# Antibody Fv variants against a Streptomyces I36 protein

The target is a peptidase inhibitor family I36 protein from Streptomyces, or possibly one domain of it. The binding site spans β-strands and adjoining loops, where aromatic side chains lie among acidic and basic ones.

Target sequence: MAATGLVALSAGPAAADGCSGWRCEWTFYNNRIEVDNGPNQAGNQSWVWVYDGNADGSAIGAYIQWKSSLTYSDQIDDNGSGNSGKAVTHTEDVLRVKFCFYENGVRVDCEDGPWRYAS

Starting Fv: VH: EVQLVESGGGLVQPGGSLRLSCAASGFTFSDYEMNWVRQAPGKGLEWVGEINIFDKFGTTHYAESVKGRFTISRDDSKNSLYLQMNSLKTEDTAVYYCARRAFGGGDYSSFDHGLDPWGQGTTVTVSS VL: DIVMTQTPLSLSVTPGQPASISCKSSQSLVLSNGENALNWVLQKPGQSPQRLIYEASKRASGVPDRFSGSGSGTDFTLKISRVEAEDVGVYYCMQGRAPATFGQGTKLEIK

The two are predicted to dock like this:
Amino acid sequence: MAATGLVALSAGPAAADGCSGWRCEWTFYNNRIEVDNGPNQAGNQSWVWVYDGNADGSAIGAYIQWKSSLTYSDQIDDNGSGNSGKAVTHTEDVLRVKFCFYENGVRVDCEDGPWRYAS
Amino acid sequence: EVQLVESGGGLVQPGGSLRLSCAASGFTFSDYEMNWVRQAPGKGLEWVGEINIFDKFGTTHYAESVKGRFTISRDDSKNSLYLQMNSLKTEDTAVYYCARRAFGGGDYSSFDHGLDPWGQGTTVTVSS
Amino acid sequence: DIVMTQTPLSLSVTPGQPASISCKSSQSLVLSNGENALNWVLQKPGQSPQRLIYEASKRASGVPDRFSGSGSGTDFTLKISRVEAEDVGVYYCMQGRAPATFGQGTKLEIK
Repeated sequence: MAATGLVALSAGPAAADGCSGWRCEWTFYNNRIEVDNGPNQAGNQSWVWVYDGNADGSAIGAYIQWKSSLTYSDQIDDNGSGNSGKAVTHTEDVLRVKFCFYENGVRVDCEDGPWRYAS
Repeated sequence: EVQLVESGGGLVQPGGSLRLSCAASGFTFSDYEMNWVRQAPGKGLEWVGEINIFDKFGTTHYAESVKGRFTISRDDSKNSLYLQMNSLKTEDTAVYYCARRAFGGGDYSSFDHGLDPWGQGTTVTVSS
Repeated sequence: DIVMTQTPLSLSVTPGQPASISCKSSQSLVLSNGENALNWVLQKPGQSPQRLIYEASKRASGVPDRFSGSGSGTDFTLKISRVEAEDVGVYYCMQGRAPATFGQGTKLEIK
């Protein structure tokens, strides 16, 4: 299933996309993911923030692989129009993420291209 | 008008402590990441650290040179940013500026990671 | 940490003449949308820093159009088409993501 409606902007040189120190951020269409694997996350190892800039249609989420367990999770921005994104703390550091599209809480497609690695 | 005013600088001996304040006005303080940057006499600008908005858990990051000795905090009800400096060293002698992350206030389409505005600075002198 | 390297470190310019300052970053500053996360900041004598250019080429509010920024990736340039006496000070390039890093500064003087 293709989740298209806007021209995808490819990232420039991969080295500059994403991270500076512990803070990482990425954009795909009008959507954004931020990750912070920094120490001292108030008793947690990380937080992930997901912003769906296009409230109509499929929701946007981060498809996350965890650094220690190597298992996967989904974090969806399902706040609707006018939202400020969705930030959640986690007990593991993030290894990598992808932008994915969700319908009724189910992952239906993901961005092409390589995973976006966190610090 | 958007304004940042630092205070709390002074003379302190090595090993001492000092707390700096930055009073903000003219913008919704709680929507903006805040930074401390310092400048030693006759030297260039050096980033000290940052604090995120509380919607992103108020996460702090520090330059390696100050990590473990300096603590950044904020009080959104008072529109104020703070820098607690402990175990001060002579190399911490500098003018300390607070600076706002330029993007904020719900503008998530911005890629403007710069610092604007800057405060007027407060001077810290660490001398025996 | 991203190292920012400026050249020259000092510049003496006759009023009315152009000036050019180079900044090189140790890593690409290109963001996923194609913009460059490079800022130019001016510190006039006795004053706090003030922002001149953001996103490599965009002038901050109130900055005269004789200031222009260009470049992409790791190589950036600030140009002043006609230097005026009020332009004296130290110019810094910087990138603002943690840890924020600055060039060494370029001191501009009038000769």

Binder residues carry the prefix H: (heavy) or L: (light), target residues have no prefix, and numbering is sequential along each chain. All structures and binding outcomes are computed rather than measured. Each candidate is compared with the baseline, the best design so far.

## 1. H:D55A

Our reading of H:D55A is a large predicted loss in affinity. The CDR-H2 aspartate only grazes A87, yet with alanine the Fv cannot be placed reliably on the target. So marginal a contact does not explain the loss, and the starting Fv remains the baseline.

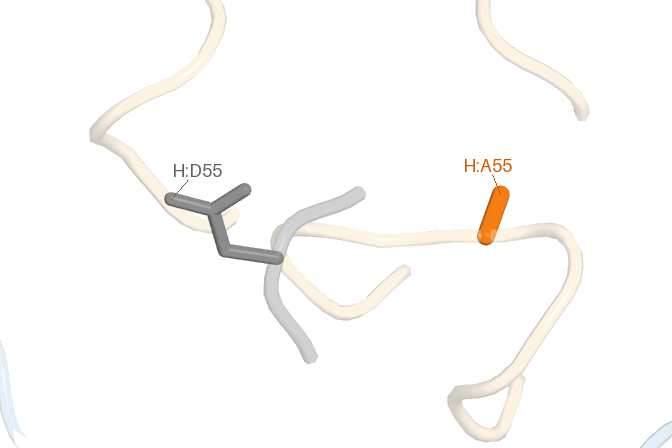
H:D55A is overlaid on the baseline pose, with the old side chain gray and the new orange; target residues, blue in close-ups, are too distant to appear. Dashes in these pictures mark polar contacts in a single prediction; the text goes by what most predictions agree on, which may be fewer bonds.

## 2. H:H113R

For H:H113R, the computed binding outlook is strongly negative. The CDR-H3 histidine rests against E25 and hydrogen-bonds to it, whereas the arginine variant has no dependable binding mode. Arginine could complement the acid, so its length or the nearby positive charge of R32 may be the obstacle. The edit is dropped.

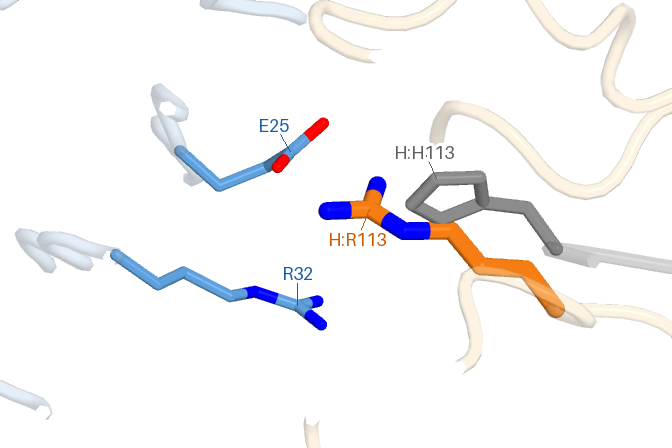
H:H113R is shown with target E25 and R32.

## 3. H:K56L

If the binder carries H:K56L, it is predicted to bind much less strongly. This CDR-H2 lysine forms a salt bridge with E34 and lies against target W47 and W49, although it also approaches the like-charged R23. Leucine leaves the pose uncertain, suggesting that hydrophobicity cannot replace lysine's reach and charge. Lysine stays.

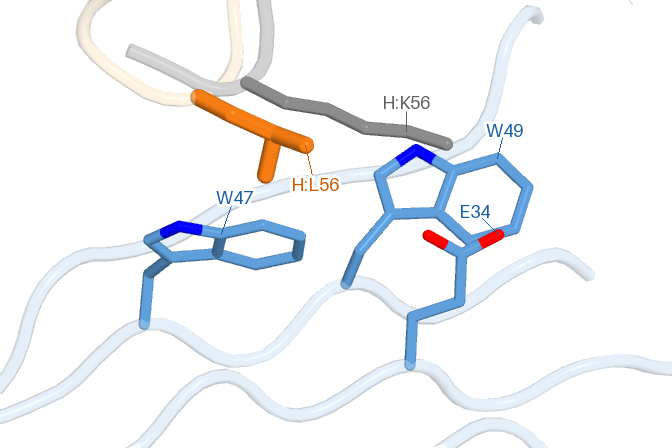
H:K56L is overlaid on the baseline pose beside target E34, W47 and W49.

## 4. H:F54E/H:T59V

H:F54E/H:T59V makes the Fv a tighter predicted binder than the baseline. Both positions lie in CDR-H2. Neither H:F54 nor H:E54 contacts the target consistently, while H:V59 replaces threonine's hydrogen bond to target W47 with nonpolar contact, a reasonable match for an indole ring.

Elsewhere, H:W47 and H:E50 engage W22, H:K56 loses its unfavorable proximity to R23, and L:R97 loses its salt bridge to E25. Neither edit is tested alone, so neither can be credited separately. Both are carried forward.

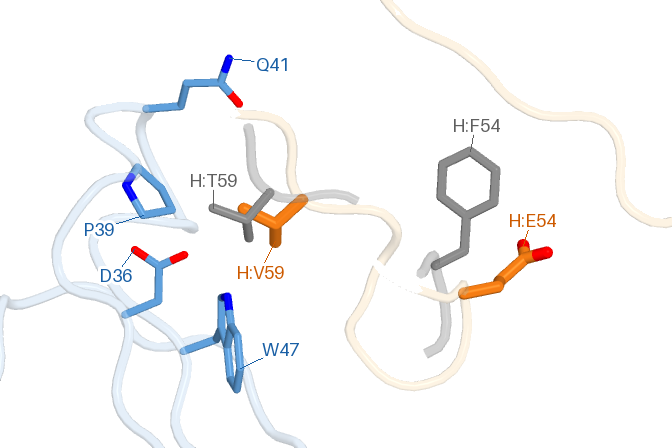
H:F54E/H:T59V is shown with target D36, P39, Q41 and W47.

## 5. H:D55A

If we introduce H:D55A into this baseline, we obtain tighter predicted binding. Aspartate brushes S84 and A87, and alanine brushes only A87, so the contacts again explain little.

The reversal from candidate 1 shows that the edit depends on its background. One possibility is that the loop benefits from an acid here, but that H:E54 now supplies it and an adjacent negative charge is unfavorable. Alanine joins the baseline.

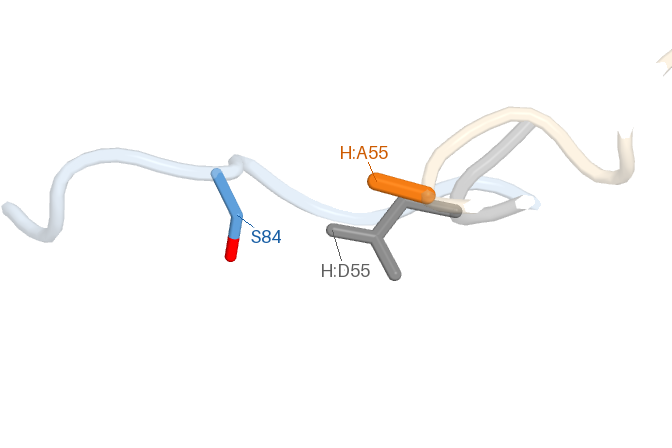
H:D55A is shown with target S84.

## 6. H:K56M/H:F103W

Consider H:K56M/H:F103W, which greatly worsens modelled binding. In the baseline, H:K56 pairs with E34, contacts target W47 and W49, and makes a backbone hydrogen bond with the former. H:F103 in CDR-H3 leans against R32. The variant yields no trustworthy complex.

Methionine is long and flexible but uncharged, so loss of the salt bridge would fit both this result and candidate 3. The bulkier tryptophan may also contribute. Neither edit is kept.

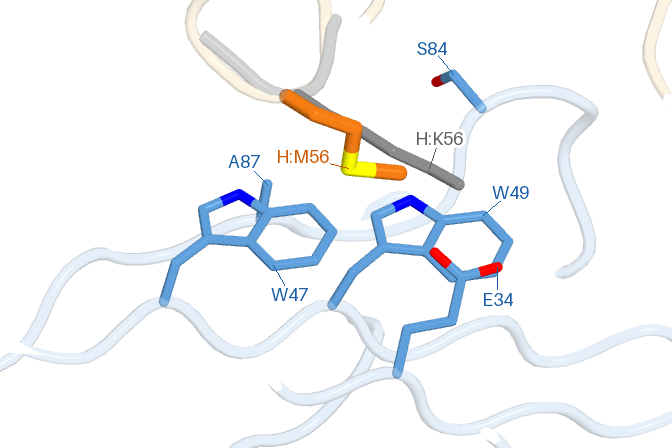
H:K56M is overlaid on the baseline pose with target E34, W47, W49, S84 and A87.

## 7. H:Y108S

We read H:Y108S as a large loss in predicted affinity. The CDR-H3 tyrosine sits against W49, Y51 and N83, hydrogen-bonds to the N83 backbone, and uses its own backbone to bond with R32. Serine holds no persistent contact, and packing also lapses between H:F103 and R32 and between H:H113 and E25. The ring probably both covers the aromatic patch and steadies the loop. Tyrosine is retained.

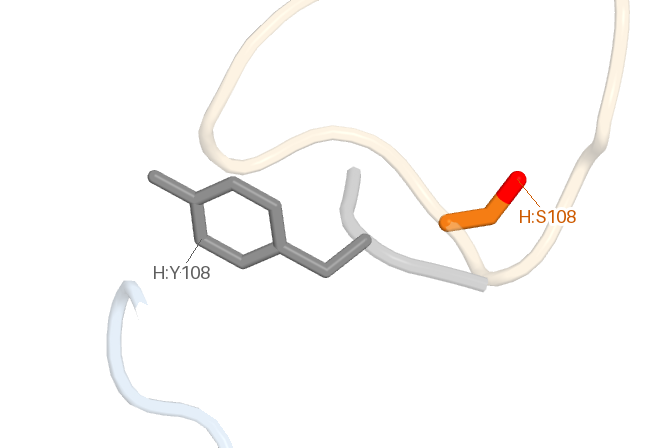
H:Y108S is shown with the baseline binder overlaid on the new pose and no target residue near enough to draw.

## 8. L:A98Y

For L:A98Y, the computed binding outlook is positive. In the baseline, this CDR-L3 alanine contacts only W22. Tyrosine extends across W22, R23 and E25, hydrogen-bonds to E25, and makes backbone hydrogen bonds with S20 and G21. Alanine makes those backbone bonds in the starting Fv, so tyrosine's distinctive contribution is probably its broader coverage.

L:S32 also gains contact with W26, H:R101 no longer crowds the like-charged R23, and H:F103 loses contact with R32. The edit is carried forward.

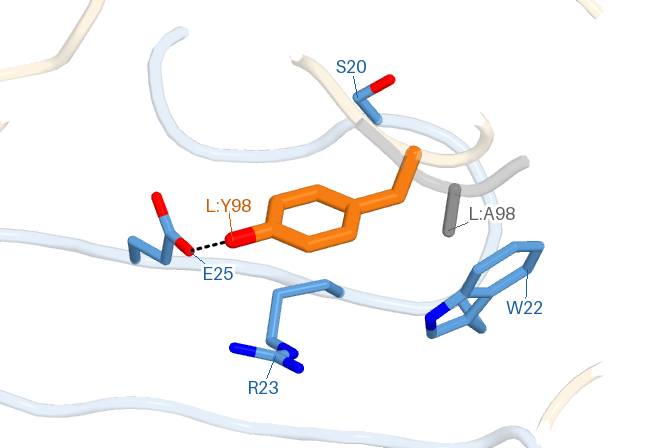
L:A98Y is shown with target S20, W22, R23 and E25.

## 9. H:F111L

If the binder carries H:F111L, it is expected to bind about as strongly as the baseline. The CDR-H3 phenylalanine rests on T27 and R32, which leucine only skims. H:T60 gains a backbone hydrogen bond to Q41, while L:Y98 loses its hold on E25. These changes may offset one another, or the lost contacts may contribute little. The baseline keeps phenylalanine.

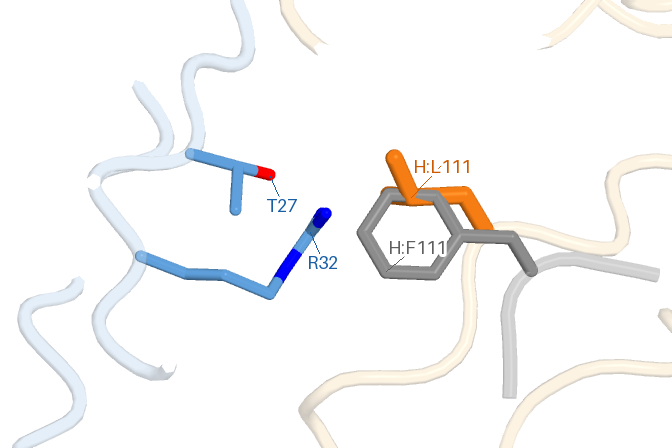
H:F111L is shown with target T27 and R32.

## 10. L:P99Y

L:P99Y makes the Fv a much looser predicted binder than the baseline. The CDR-L3 proline nestles against W22, and the tyrosine variant has no well-defined placement. Proline restricts the backbone and may help position neighboring L:Y98, while tyrosine could relax that restraint or crowd W22. The edit is dropped.

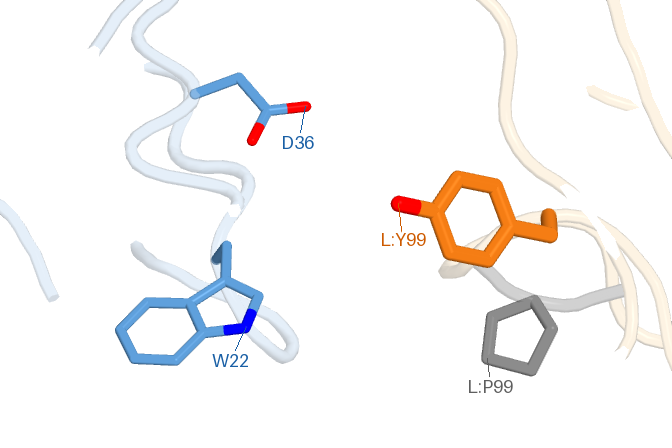
L:P99Y is shown with target W22 and D36.

## 11. H:F57I/L:Y98A

If we introduce H:F57I/L:Y98A, we obtain looser predicted binding. H:F57 in CDR-H2 spans target W47, A87, V88 and T89, whereas isoleucine reaches only A87 and V88. L:A98 touches G21, W22 and R23 but lacks the tyrosine's hydrogen bonds and E25 contact.

H:W47 and H:E50 also disengage from W22, and H:R101 again approaches R23. New hydrogen bonds from the H:K56 backbone and L:Q95 apparently do not compensate. Candidate 8 suggests that the return to alanine could account for the loss, leaving the cost of isoleucine unresolved. Neither edit is kept.

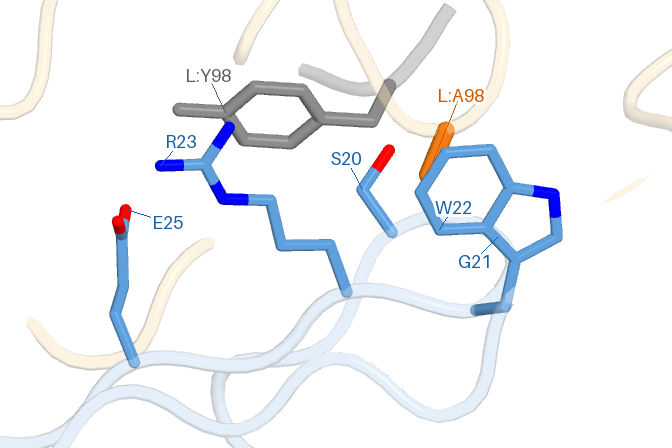
L:Y98A is shown with target S20, G21, W22, R23 and E25.

## 12. H:E50D/H:F111L

Consider H:E50D/H:F111L, which worsens modelled binding. H:E50 in CDR-H2 forms a salt bridge with R23 and both contacts and hydrogen-bonds to W22. Aspartate, a methylene shorter, scarcely reaches W22 and loses the bridge, while H:L111 only grazes R32. Other contacts rearrange, including a new hydrogen bond from H:H61 to W22.

Because H:F111L alone is roughly neutral, the shortened acid is the likelier cause. The baseline is unchanged.

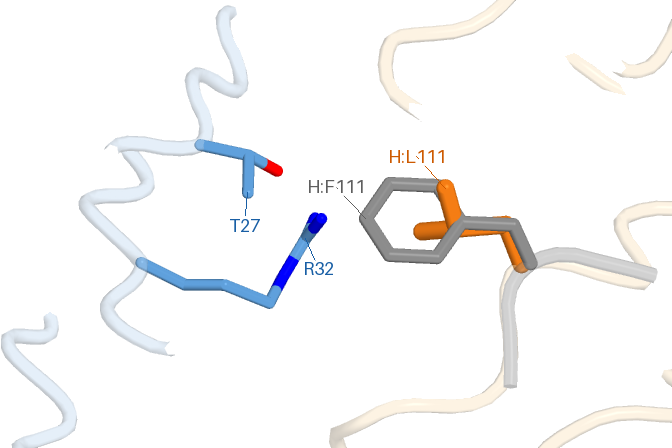
H:F111L is shown with target T27 and R32.

## 13. H:F111M/L:Y98G

Our reading of H:F111M/L:Y98G is a large predicted loss in affinity. In the baseline, H:F111 covers T27 and R32, and L:Y98 engages S20 through R23 as well as E25. The variant cannot be positioned with confidence. Glycine removes the side chain and may loosen CDR-L3, but methionine is not tested alone and could share responsibility. Both edits are dropped.

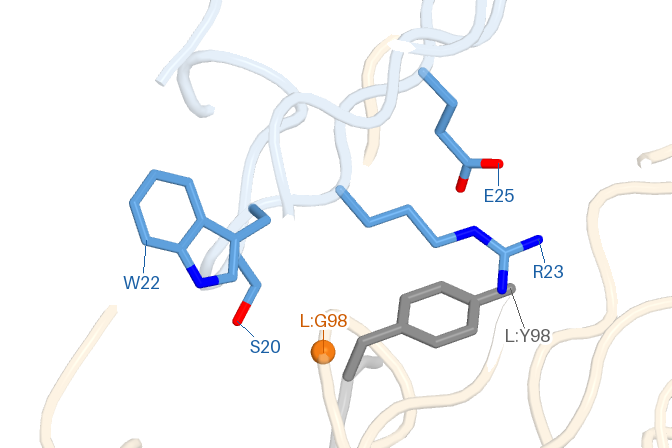
L:Y98G is shown with target S20, W22, R23 and E25.

## 14. H:H113Y

For H:H113Y, the computed binding outlook is negative. Tyrosine preserves histidine's interactions with E25 and adds a hydrogen bond to R32. However, H:E50 loses its salt bridge to R23, L:S32 leaves W26, and L:R97 loses its bond to the C19 backbone. Together with candidate 2, this suggests that larger side chains here disturb the wider interface. Histidine stays.

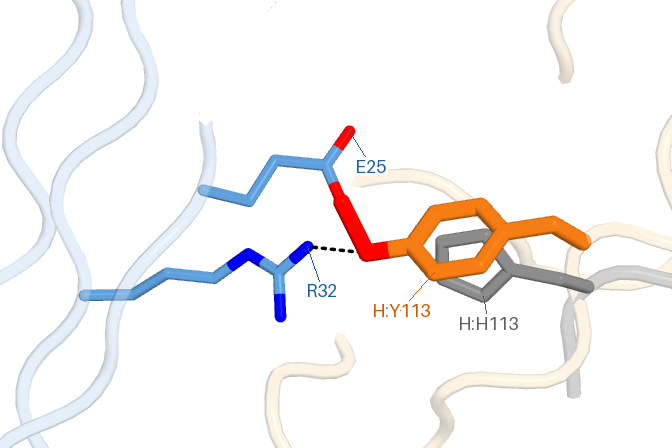
H:H113Y is shown with target E25 and R32.

## Final design and target preferences

The best design is candidate 8, which carries H:F54E/H:D55A/H:T59V/L:A98Y. It has a confidently modelled interface and is predicted to bind far better than the starting Fv.

Final Fv: VH: EVQLVESGGGLVQPGGSLRLSCAASGFTFSDYEMNWVRQAPGKGLEWVGEINIEAKFGVTHYAESVKGRFTISRDDSKNSLYLQMNSLKTEDTAVYYCARRAFGGGDYSSFDHGLDPWGQGTTVTVSS VL: DIVMTQTPLSLSVTPGQPASISCKSSQSLVLSNGENALNWVLQKPGQSPQRLIYEASKRASGVPDRFSGSGSGTDFTLKISRVEAEDVGVYYCMQGRYPATFGQGTKLEIK

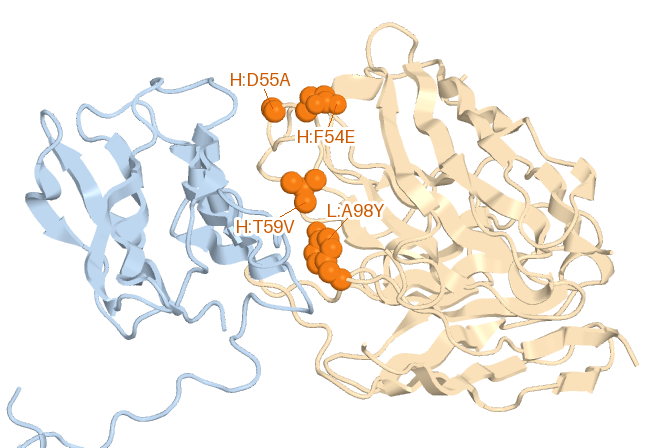
The final complex is shown with the target pale blue, the binder pale orange and the side chains that differ from the start as orange spheres.

The predictions favor aromatic coverage of two regions, with H:Y108 against W49 and Y51 and L:Y98 across W22, R23 and E25, supported by L:P99. They also favor charged side chains with sufficient reach, H:K56 for E34 and H:E50 for R23, and a compact histidine, H:H113, beside E25. Target W47 is met by the hydrophobic H:F57 and H:V59, although their individual contributions remain unresolved. H:F111 tolerates leucine.

The same predictions argue against removing the charge of H:K56, shortening H:E50, shrinking H:Y108 or L:Y98, and enlarging H:H113 or L:P99. Peripheral residues need judging in context, since H:D55A is favored only with H:F54E/H:T59V in place.